# Design review: a minibinder against Lentilactobacillus D-alanyl-D-alanine carboxypeptidase

## The starting design and how it sat

The starting design was a 70-residue minibinder that laid two helices against a D-alanyl-D-alanine carboxypeptidase from Lentilactobacillus. All structures and binding effects described here were computed, and none was measured in a laboratory.

Target sequence: MLLLPSLIIGFILNQSSTTQAATDRSADSYYLNDSDTWTHYFYNKRTVKSHNAYIWNLKHTKRQHNLNNYKSTDWYVYSFYNKKKDGHTYKYYKVTNYNRSIVGMVYSKYLTISTTEPITSFADDSNYLNYIKTAQSQKLARGIMKMFPNAPLSLEASKFIASRAANNPADQTTYKEVINFSKVAYQTTVSQWGTTQSKLNKFQSKLNKIGYTQEKINSLHGYKLGLVVYDLSEDSFGGQIVSIHIGLVK

Starting binder sequence: RKALERIQFTLQIAVNDVVPYLLEAKALRARVGSSKEIEDEIAFLKKDLRATMKAMRHYGMDTDQYNPLL

This is the structural model for those sequences.
């Protein structure tokens, strides 16, 4: 849904190739010319130093926009195109913005790939916190973390809240108290279209309804924050977030 | 390969989230009977499961075990 890939795929299949300057074109899949460092539908954002950082039309014949005019825009990569010139292959990403008002092609070196890392890939709290603070895929996690100013992020709490044991707190002994917000977060952020801020607003609104106002949350002390967000910008989900687990443990 | 593995891992996590929520909602309906709230939650979770399964099949993952939940 996000990139309308069935619509775009259907259109591209009707125009399965282009003769303009490009002879190697994939209309169907991100995986035909594998990139080991990227996920489907990346958040790609960077400050571009080149004045020639164009967004091209899909036939690669006309410059339609310049990335330098869109410094705050998150770009969704939904396909790619290879251009061969002088024995070299130059990869262009097919991109759209959130509301799909722009669709075009961008030279891949002008975009930074956003990835989501498994929770098991982190060594300690500091390593995990740095990931949440810096990763493009973790915008929602950063906003949620600000809602819990008195609960330091804990990697072990995060692993716990994402586990099945968090669903049955009476059946475990690691934590004396567990406040599990994962289902509320799921209902308000997963499979929901919207900006990061709109998802945060929906989550906060639902928390308010169940008695967890920001004032109430701020009054909670002695807890650690468990937080895991997996972002896979996949059109079949209709959004960016595919898994979320949030809770307070002590 | 890393990108594909990350996608498949993330999709497996997604289905591992939605299936227990759906089973829990169905079990609640069986205990206390149907209501608009319960039916709306089941419908939402089924829609999410269908979307997850479609994505899983696109990336070569088997989804047959989830069909009975729909």
């Amino acid at each position: 849904m996000l990139l309308l890939p069935s619509l775009i795929i259907g259109f591209i299949l009707n125009q399965s190739s282009t003769t303009q300057a490009a002879t190697d074109r994939s209309a169907d899949s991100y995986y035909l010319n594998d990139s080991d460092t990227w996920t489907h539908y990346f958040y790609n954002k960077r400050t571009v130093k080149s004045h020639n950082a164009y967004i091209w039309n899909l036939k690669h014949t006309k410059r339609q926009h310049n990335l330098n005019n869109y410094k705050s825009t998150d770009w969704y990569v939904y396909s790619f195109y290879n251009k061969k010139k002088d024995g070299h292959t130059y990869k262009y990403y097919k991109v759209t913005n959130y509301n799909r008002s722009i669709v075009g092609m961008v030279y891949s070196k002008y975009l930074t790939i956003s990835t989501t890392e498994p929770i098991t890939s982190f060594a300690d709290d500091s390593n995990y916190l740095n990931y949440i603070k810096t990763a493009q895929s973790q915008k929602l996690a950063r906003g949620i973390m600000k809602m819990f100013p008195n609960a330091p992020l804990s990697l072990e709490a995060s692993k716990f809240i994402a586990s099945r044991a968090a669903n049955n707190p009476a059946d475990q002994t690691t934590y004396k108290e567990v406040i599990n917000f994962s289902k509320v977060a799921y209902q308000t952020t997963v499979s929901q279209w919207g900006t990061t801020q709109s998802k945060l607003n929906k989550f906060q609104s639902k928390l308010n309804k169940i008695g967890y106002t920001q004032e109430k949350i701020n009054s909670l002390h002695g807890y650690k924050l468990g937080l895991v967000v997996y972002d896979l910008s996949e059109d079949s989900f209709g959004g960016q977030i595919v898994s979320i687990h949030i809770g307070l443990v002590k | 390969r890393k990108a594909l593995e990350r996608i498949q891992f993330t999709l497996q996590i997604a289905v591992n989230d939605v299936v227990p929520y759906l089973l829990e909602a169905k079990a609640l309906r069986a205990r206390v009977g149907s209501s608009k709230e319960i039916e709306d939650e089941i419908a939402f979770l089924k829609k999410d499961l269908r979307a997850t399964m479609k994505a899983m099949r696109h990336y070569g993952m088997d989804t047959d075990q989830y069909n009975p939940l729909l």

Helix 1 supplied most of the interface. At its beginning, R6 formed a salt bridge with target E117 and rested against target P118, while I7 touched target H40. Next, F9, T10, L11, I13 and A14 covered a largely nonpolar surface built around the target's strand residues Y230, L232 and V242. Binder D17 hydrogen-bonded to target S243 and H245. Farther along, V18, Y21 and E24 met a target helix bearing K183 and Y186.

Helix 2 reached the same target helix, pairing E41 with target K183 and setting F44 against target Y186. Binder D48 hydrogen-bonded to target Y186 and S191, and binder Y59 to target E234.

Each variant was made from the baseline, meaning the best design at that point, and compared with it. Below, target residues are labelled as such, and all others belong to the binder.

## Contacts with the target's helix and strands

Once A14->S and E41->D were introduced, the binder was predicted to hold the target more loosely. A14 had rested on target V242, and E41 had formed a salt bridge with target K183. The variant could not be placed reliably, so its new contacts were unknown. Serine may have been too polar beside the valine, or aspartate too short to reach the lysine. Neither mutation was kept.

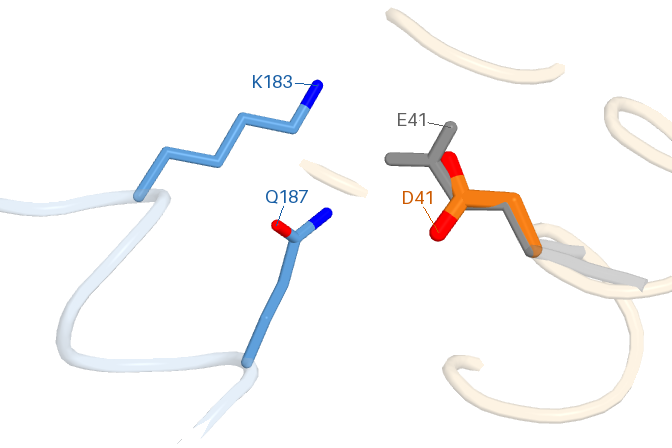
E41->D laid onto the baseline's pose near target K183 and Q187, with the old side chain gray, the new one orange and target residues blue. In every panel, a dashed line is a polar contact in that particular model; only those that persist from model to model count as bonds in the text.

In the presence of R6->N, L11->Y and D17->F, predicted binding was greatly diminished, and no dependable pose emerged. Asparagine lacked the charge that R6 had offered target E117, and tyrosine was bulkier than the leucine that had fitted against target L232. Phenylalanine could not reproduce the hydrogen bonds from D17 to target S243 and H245. Losing those bonds was a plausible cause, although the three effects could not be separated.

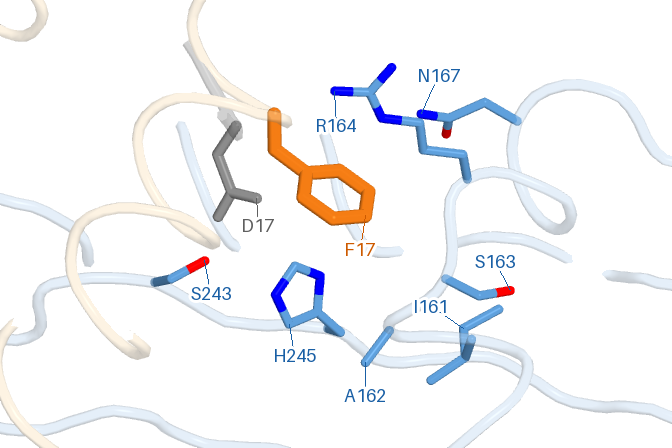
D17->F with nearby target residues, including R164, N167, S243 and H245.

The variant with K2->Y, V18->L and E24->Q underperformed the baseline in modelled binding. K2 lay in a loop with no lasting target contact, V18 had leaned on target Y186, and E24 had paired with target K183. Without a trustworthy pose, the cause could only be inferred: leucine may have crowded the tyrosine ring, or neutral glutamine may have weakened the attraction to the lysine.

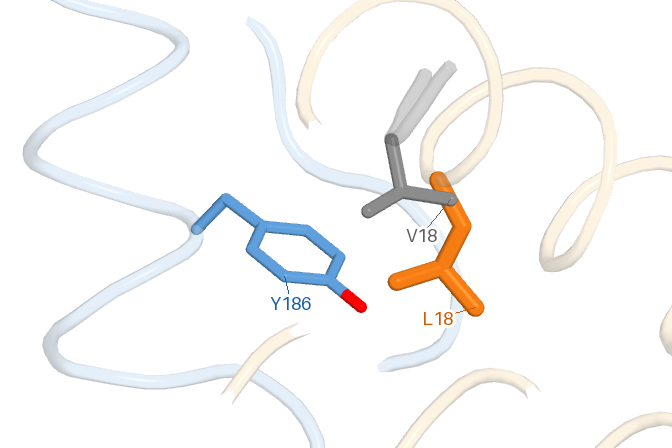
V18->L beside target Y186.

Together, L11->F and V18->E lowered predicted affinity and left the binder's placement uncertain. Both original side chains had made nonpolar contacts, L11 with target L232 and V18 with target Y186. A rigid phenyl ring may have fitted poorly in the leucine's space, and burying glutamate against an aromatic ring would have carried the cost of stripping water from its charge.

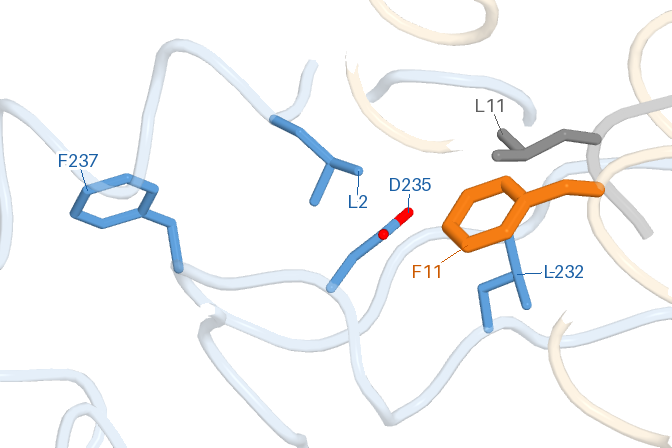
L11->F among target L2, L232, D235 and F237.

In the variant with R6->L, L11->Y and E24->N, computed recognition of the target was poorer, again with no reliable pose. The mutations removed the charges that had paired with target E117 and K183, and replaced the leucine beside target L232 with a ring. Every variant with an aromatic residue at position 11 fared badly, which hinted at limited room there, but each also carried other mutations.

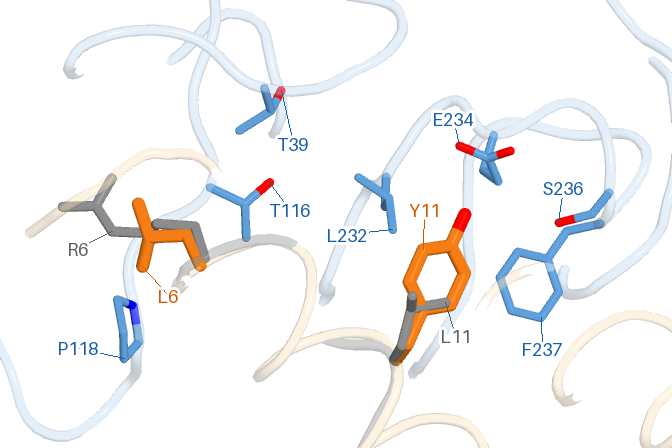
R6->L and L11->Y laid onto the baseline's pose, near target T116, P118, L232 and F237.

Once T10->P was in place, the binder was expected to bind more loosely. T10 had sat against target L232, within the stretch of helix 1 that crossed the strands. No new contacts could be assigned with confidence. Proline lacks the backbone amide hydrogen that a helix uses for hydrogen bonding, so it probably distorted this stretch as well as changing the side chain.

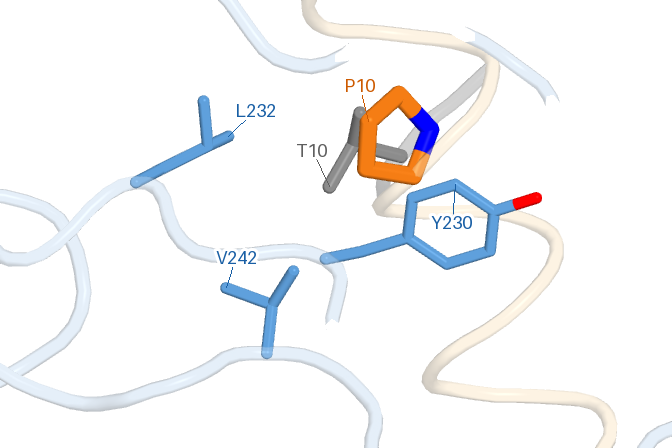
T10->P facing target Y230, L232 and V242.

## Along the flanks of the two helices

In the presence of E24->D, predicted binding appeared essentially unaffected, and the baseline stood. The shorter acid lost the salt bridge to target K183. As the pose shifted, L4 and Y59 met target Y30 and P20 met target R164, while R6 came away from target P118. Either the bridge contributed little, perhaps because E41 also served that lysine, or the new contacts made up for it.

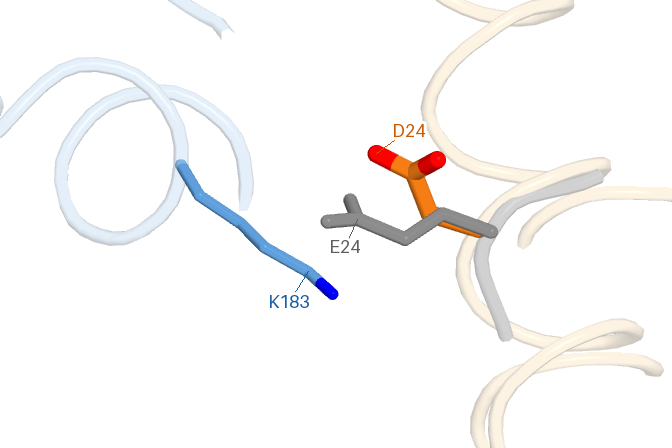
E24->D near target K183.

The variant combining I7->L, Y21->L and Y59->N fell far short of the baseline in predicted binding and had no credible pose. I7 had touched target H40, Y21 had lain against target K183 and Y186, and Y59 had both contacted and hydrogen-bonded to target E234. Exchanging the tyrosines for smaller residues probably removed useful contact surface, though no single mutation could be blamed.

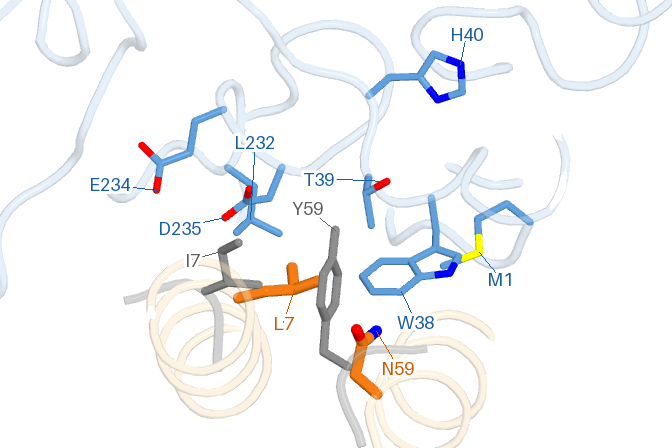
I7->L and Y59->N with target residues including T39, H40, L232 and E234.

A51->Y kept predicted affinity about the same and was not retained. On helix 2, A51 had only grazed target S236 and F237, and the tyrosine found no steady partner despite its size. The pose moved and T10 gained contact with target Y230, but the added ring apparently offered the interface little.

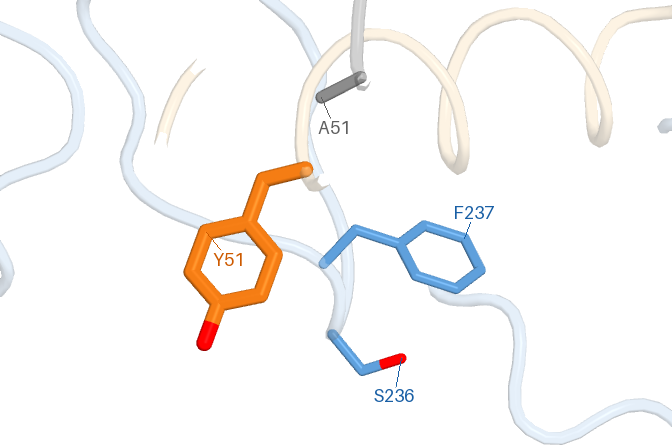
A51->Y near target S236 and F237.

In the K2->Y variant, modelled recognition of the target was intact, and the starting design remained the baseline. Neither side chain at this loop position engaged the target steadily, although a shift in pose brought A3 against target I113. This suggested that the earlier loss with K2->Y, V18->L and E24->Q had depended on at least one of the other two mutations.

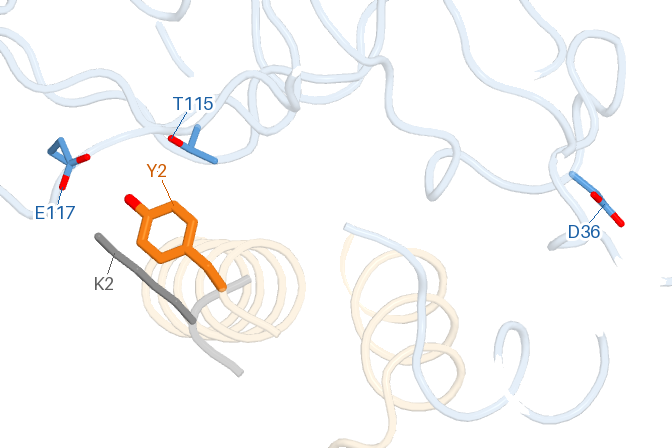
K2->Y with target D36, T115 and E117.

## Around target Y230 and the E234 loop

Once I13->Q was introduced, the binder was predicted to bind far more tightly, and this variant became the baseline. Glutamine lay against target Y230, as isoleucine had, but the pose shifted and D17 gained packing against target S243. An unbranched side chain with a polar tip may have suited this border between an aromatic ring and polar strand residues. The modest change in contacts did not fully explain so large an effect.

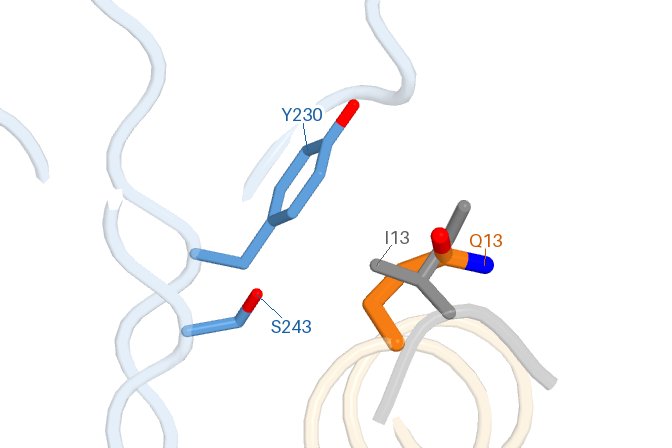
I13->Q beside target Y230 and S243.

In the presence of R1->N and H58->K, modelled binding appeared enhanced, and both were carried forward. Position 1 had no stable contact before or after. H58 had also lacked a partner, whereas K58 reached from helix 2 to lie against target E234 and form a salt bridge. In the adjusted pose, L11 and T52 met target F237, and Y59 regained its hydrogen bond to target E234. The contacts pointed toward position 58, but its effect was not isolated, and the resettling may have mattered more than the charge pair.

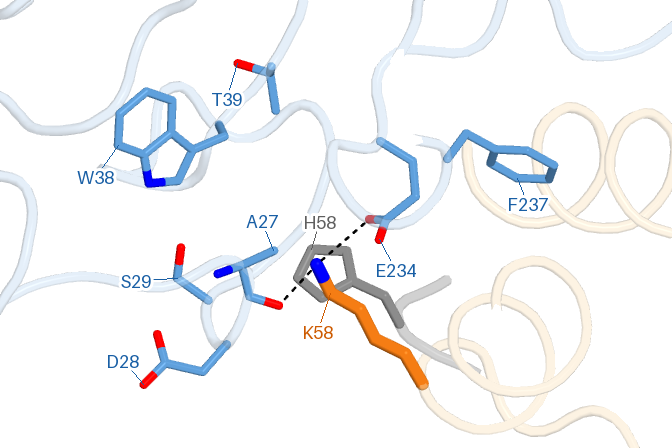
H58->K with target residues including W38, T39, E234 and F237.

The variant with T52->I, K54->E and Y59->V underperformed this baseline in computed binding. Position 52 traded its contact with target F237 for a glancing one with target I241, and position 54 lost its faint touch on target S236. Valine had neither the reach nor the hydroxyl with which Y59 had engaged target E234. The pose also shifted, breaking the K58 salt bridge and parting L11 from target F237. The loss may have reflected this general loosening around the target loop.

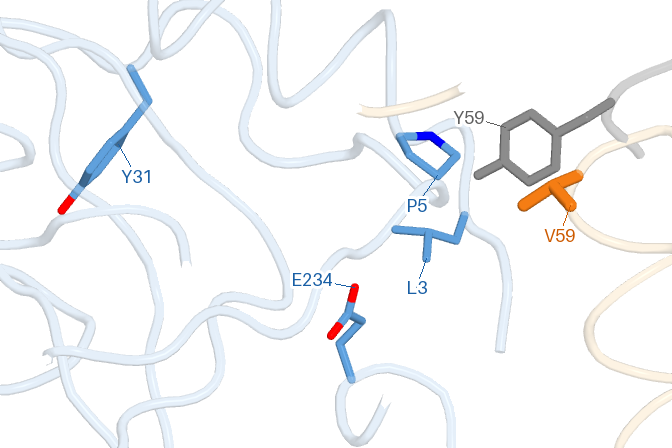
Y59->V with target L3, P5, Y31 and E234.

## Helix 2 and its neighbours on helix 1

Taken together, E41->W, L45->F and K58->Q lowered predicted affinity. W41 rested on target Q187 in place of the salt bridge to target K183, F45 kept the leucine's contact with target Y186, and Q58 left target E234 to brush target Y30. As the binder moved, Y59 switched its hydrogen bond from target E234 to target H40, A3 met target I113, and L11 and T52 lost target F237. The new contacts apparently did not repay the combined losses, and the baseline was kept.

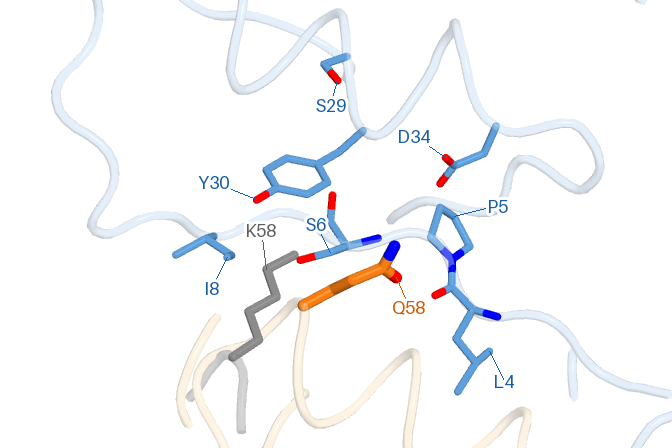
K58->Q with target residues including S29, Y30 and D34.

In the variant with P20->F, F44->Q and A51->I, predicted recognition of the target was better, and all three entered the baseline. P20 had scarcely reached target R164, whereas F20 settled against target N167. I51 made a nonpolar contact with target I241, where alanine had only skimmed the nearby residues. Q44 gave up the phenylalanine's contact with target Y186 and just touched target S191.

The shifted pose added packing between R6 and target E117, while packing lapsed between L11 and target F237, A14 and target V242, and D17 and target Y186. Removing a proline from helix 1 and filling space beside target I241 were both plausible benefits, but none of the three mutations was tested alone.

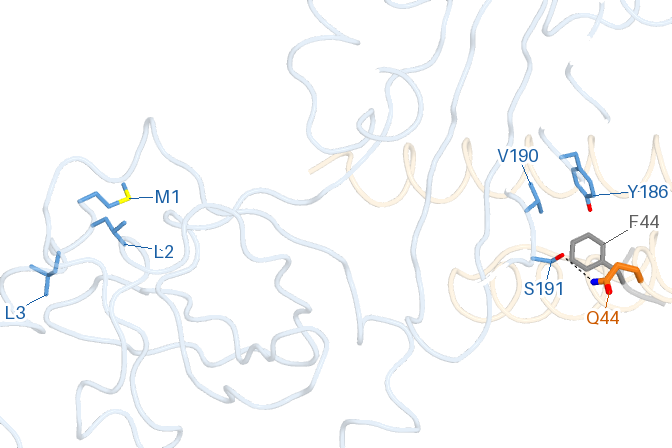
F44->Q with target residues including Y186, V190 and S191.

Once K58->Y was made, the binder was predicted to bind much as before, so lysine stayed. The tyrosine only brushed target L32 and T39, and both it and Y59 were left without contact to target E234. Elsewhere, F20 gained contact with target R164. The interactions with target E234 therefore seemed dispensable, or at least replaceable, in this baseline.

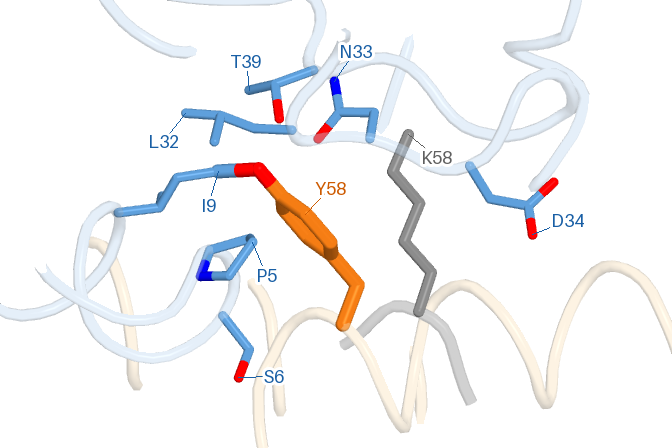
K58->Y with target residues including L32, N33, D34 and T39.

## From target I241 to the K183 and Y186 patch

In the presence of A14->L and E41->W, computed binding appeared about unchanged, and neither was kept. A14 had lightly touched target I241, V242 and S243, and leucine made fuller contact with target I241. W41 exchanged the salt bridge for a broad contact across target K183, Y186 and Q187. Meanwhile the pose shifted, K58 left target E234, and Y59 lost its hydrogen bond there. Added packing may have balanced the lost polar contacts. The result also cautioned against blaming tryptophan alone for the earlier decline that included E41->W.

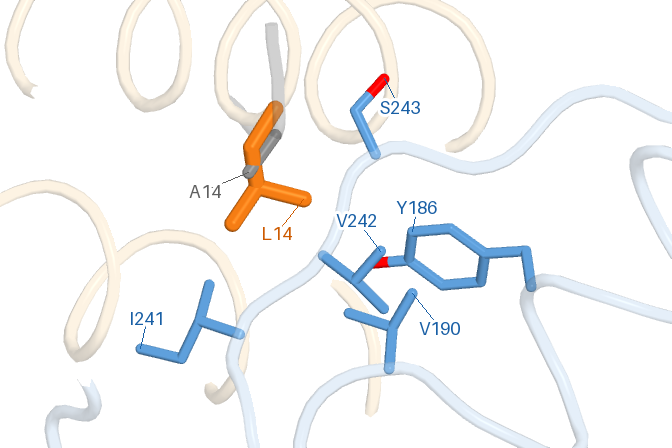
A14->L among target Y186, V190, I241, V242 and S243.

The Y21->T variant underperformed the baseline in predicted binding by a wide margin. Tyrosine had spanned target K183 and Y186, whereas threonine reached only the latter. D17 gained packing against target Y186 and a hydrogen bond to the backbone of target I244, but these did not compensate. The ring probably mattered because it covered both the lysine's hydrocarbon stem and the neighbouring tyrosine, a reading consistent with the large loss in the variant containing Y21->L.

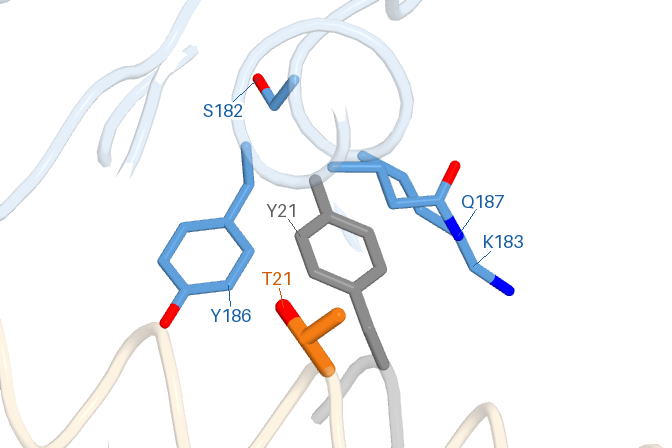
Y21->T facing target S182, K183, Y186 and Q187.

## The interface as a whole

The best design carried R1->N, I13->Q, P20->F, F44->Q, A51->I and H58->K. Its predicted binding was far better than that of the starting design, and its interface was modelled with confidence.

Final binder sequence: NKALERIQFTLQQAVNDVVFYLLEAKALRARVGSSKEIEDEIAQLKKDLRITMKAMRKYGMDTDQYNPLL

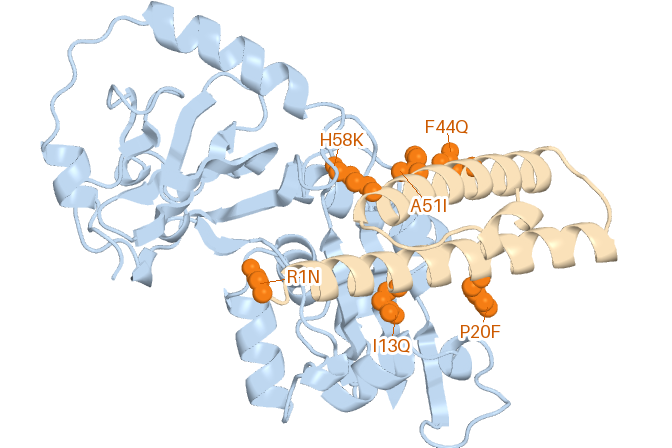
The whole final complex, with the target pale blue, the binder pale orange and side chains that differ from the start shown as orange spheres.

The predictions favored a binder anchored by helix 1. The clearest evidence, from single mutations, supported glutamine over isoleucine at position 13 against target Y230, and tyrosine at position 21 across target K183 and Y186. Combined mutations gave less direct support for arginine at 6 beside target E117, aspartate at 17 for target S243 and H245, and modest aliphatic side chains at 11 and 18 against target L232 and Y186, respectively.

F20, Q44 and I51 were favored as a set, with F20 meeting target N167 and I51 meeting target I241. D48 hydrogen-bonded to target Y186 and S191 in both the starting and final designs, but was never varied. The salt bridges from positions 24, 41 and 58 could each be lost without a clear predicted penalty when other contacts formed, and tyrosine at 2 or 51 brought no benefit.

The predictions argued against proline at position 10 and a small side chain at 21. More tentatively, they disfavored aromatic rings at 11 or 17, a longer or charged residue at 18, and a smaller replacement for the tyrosine at 59.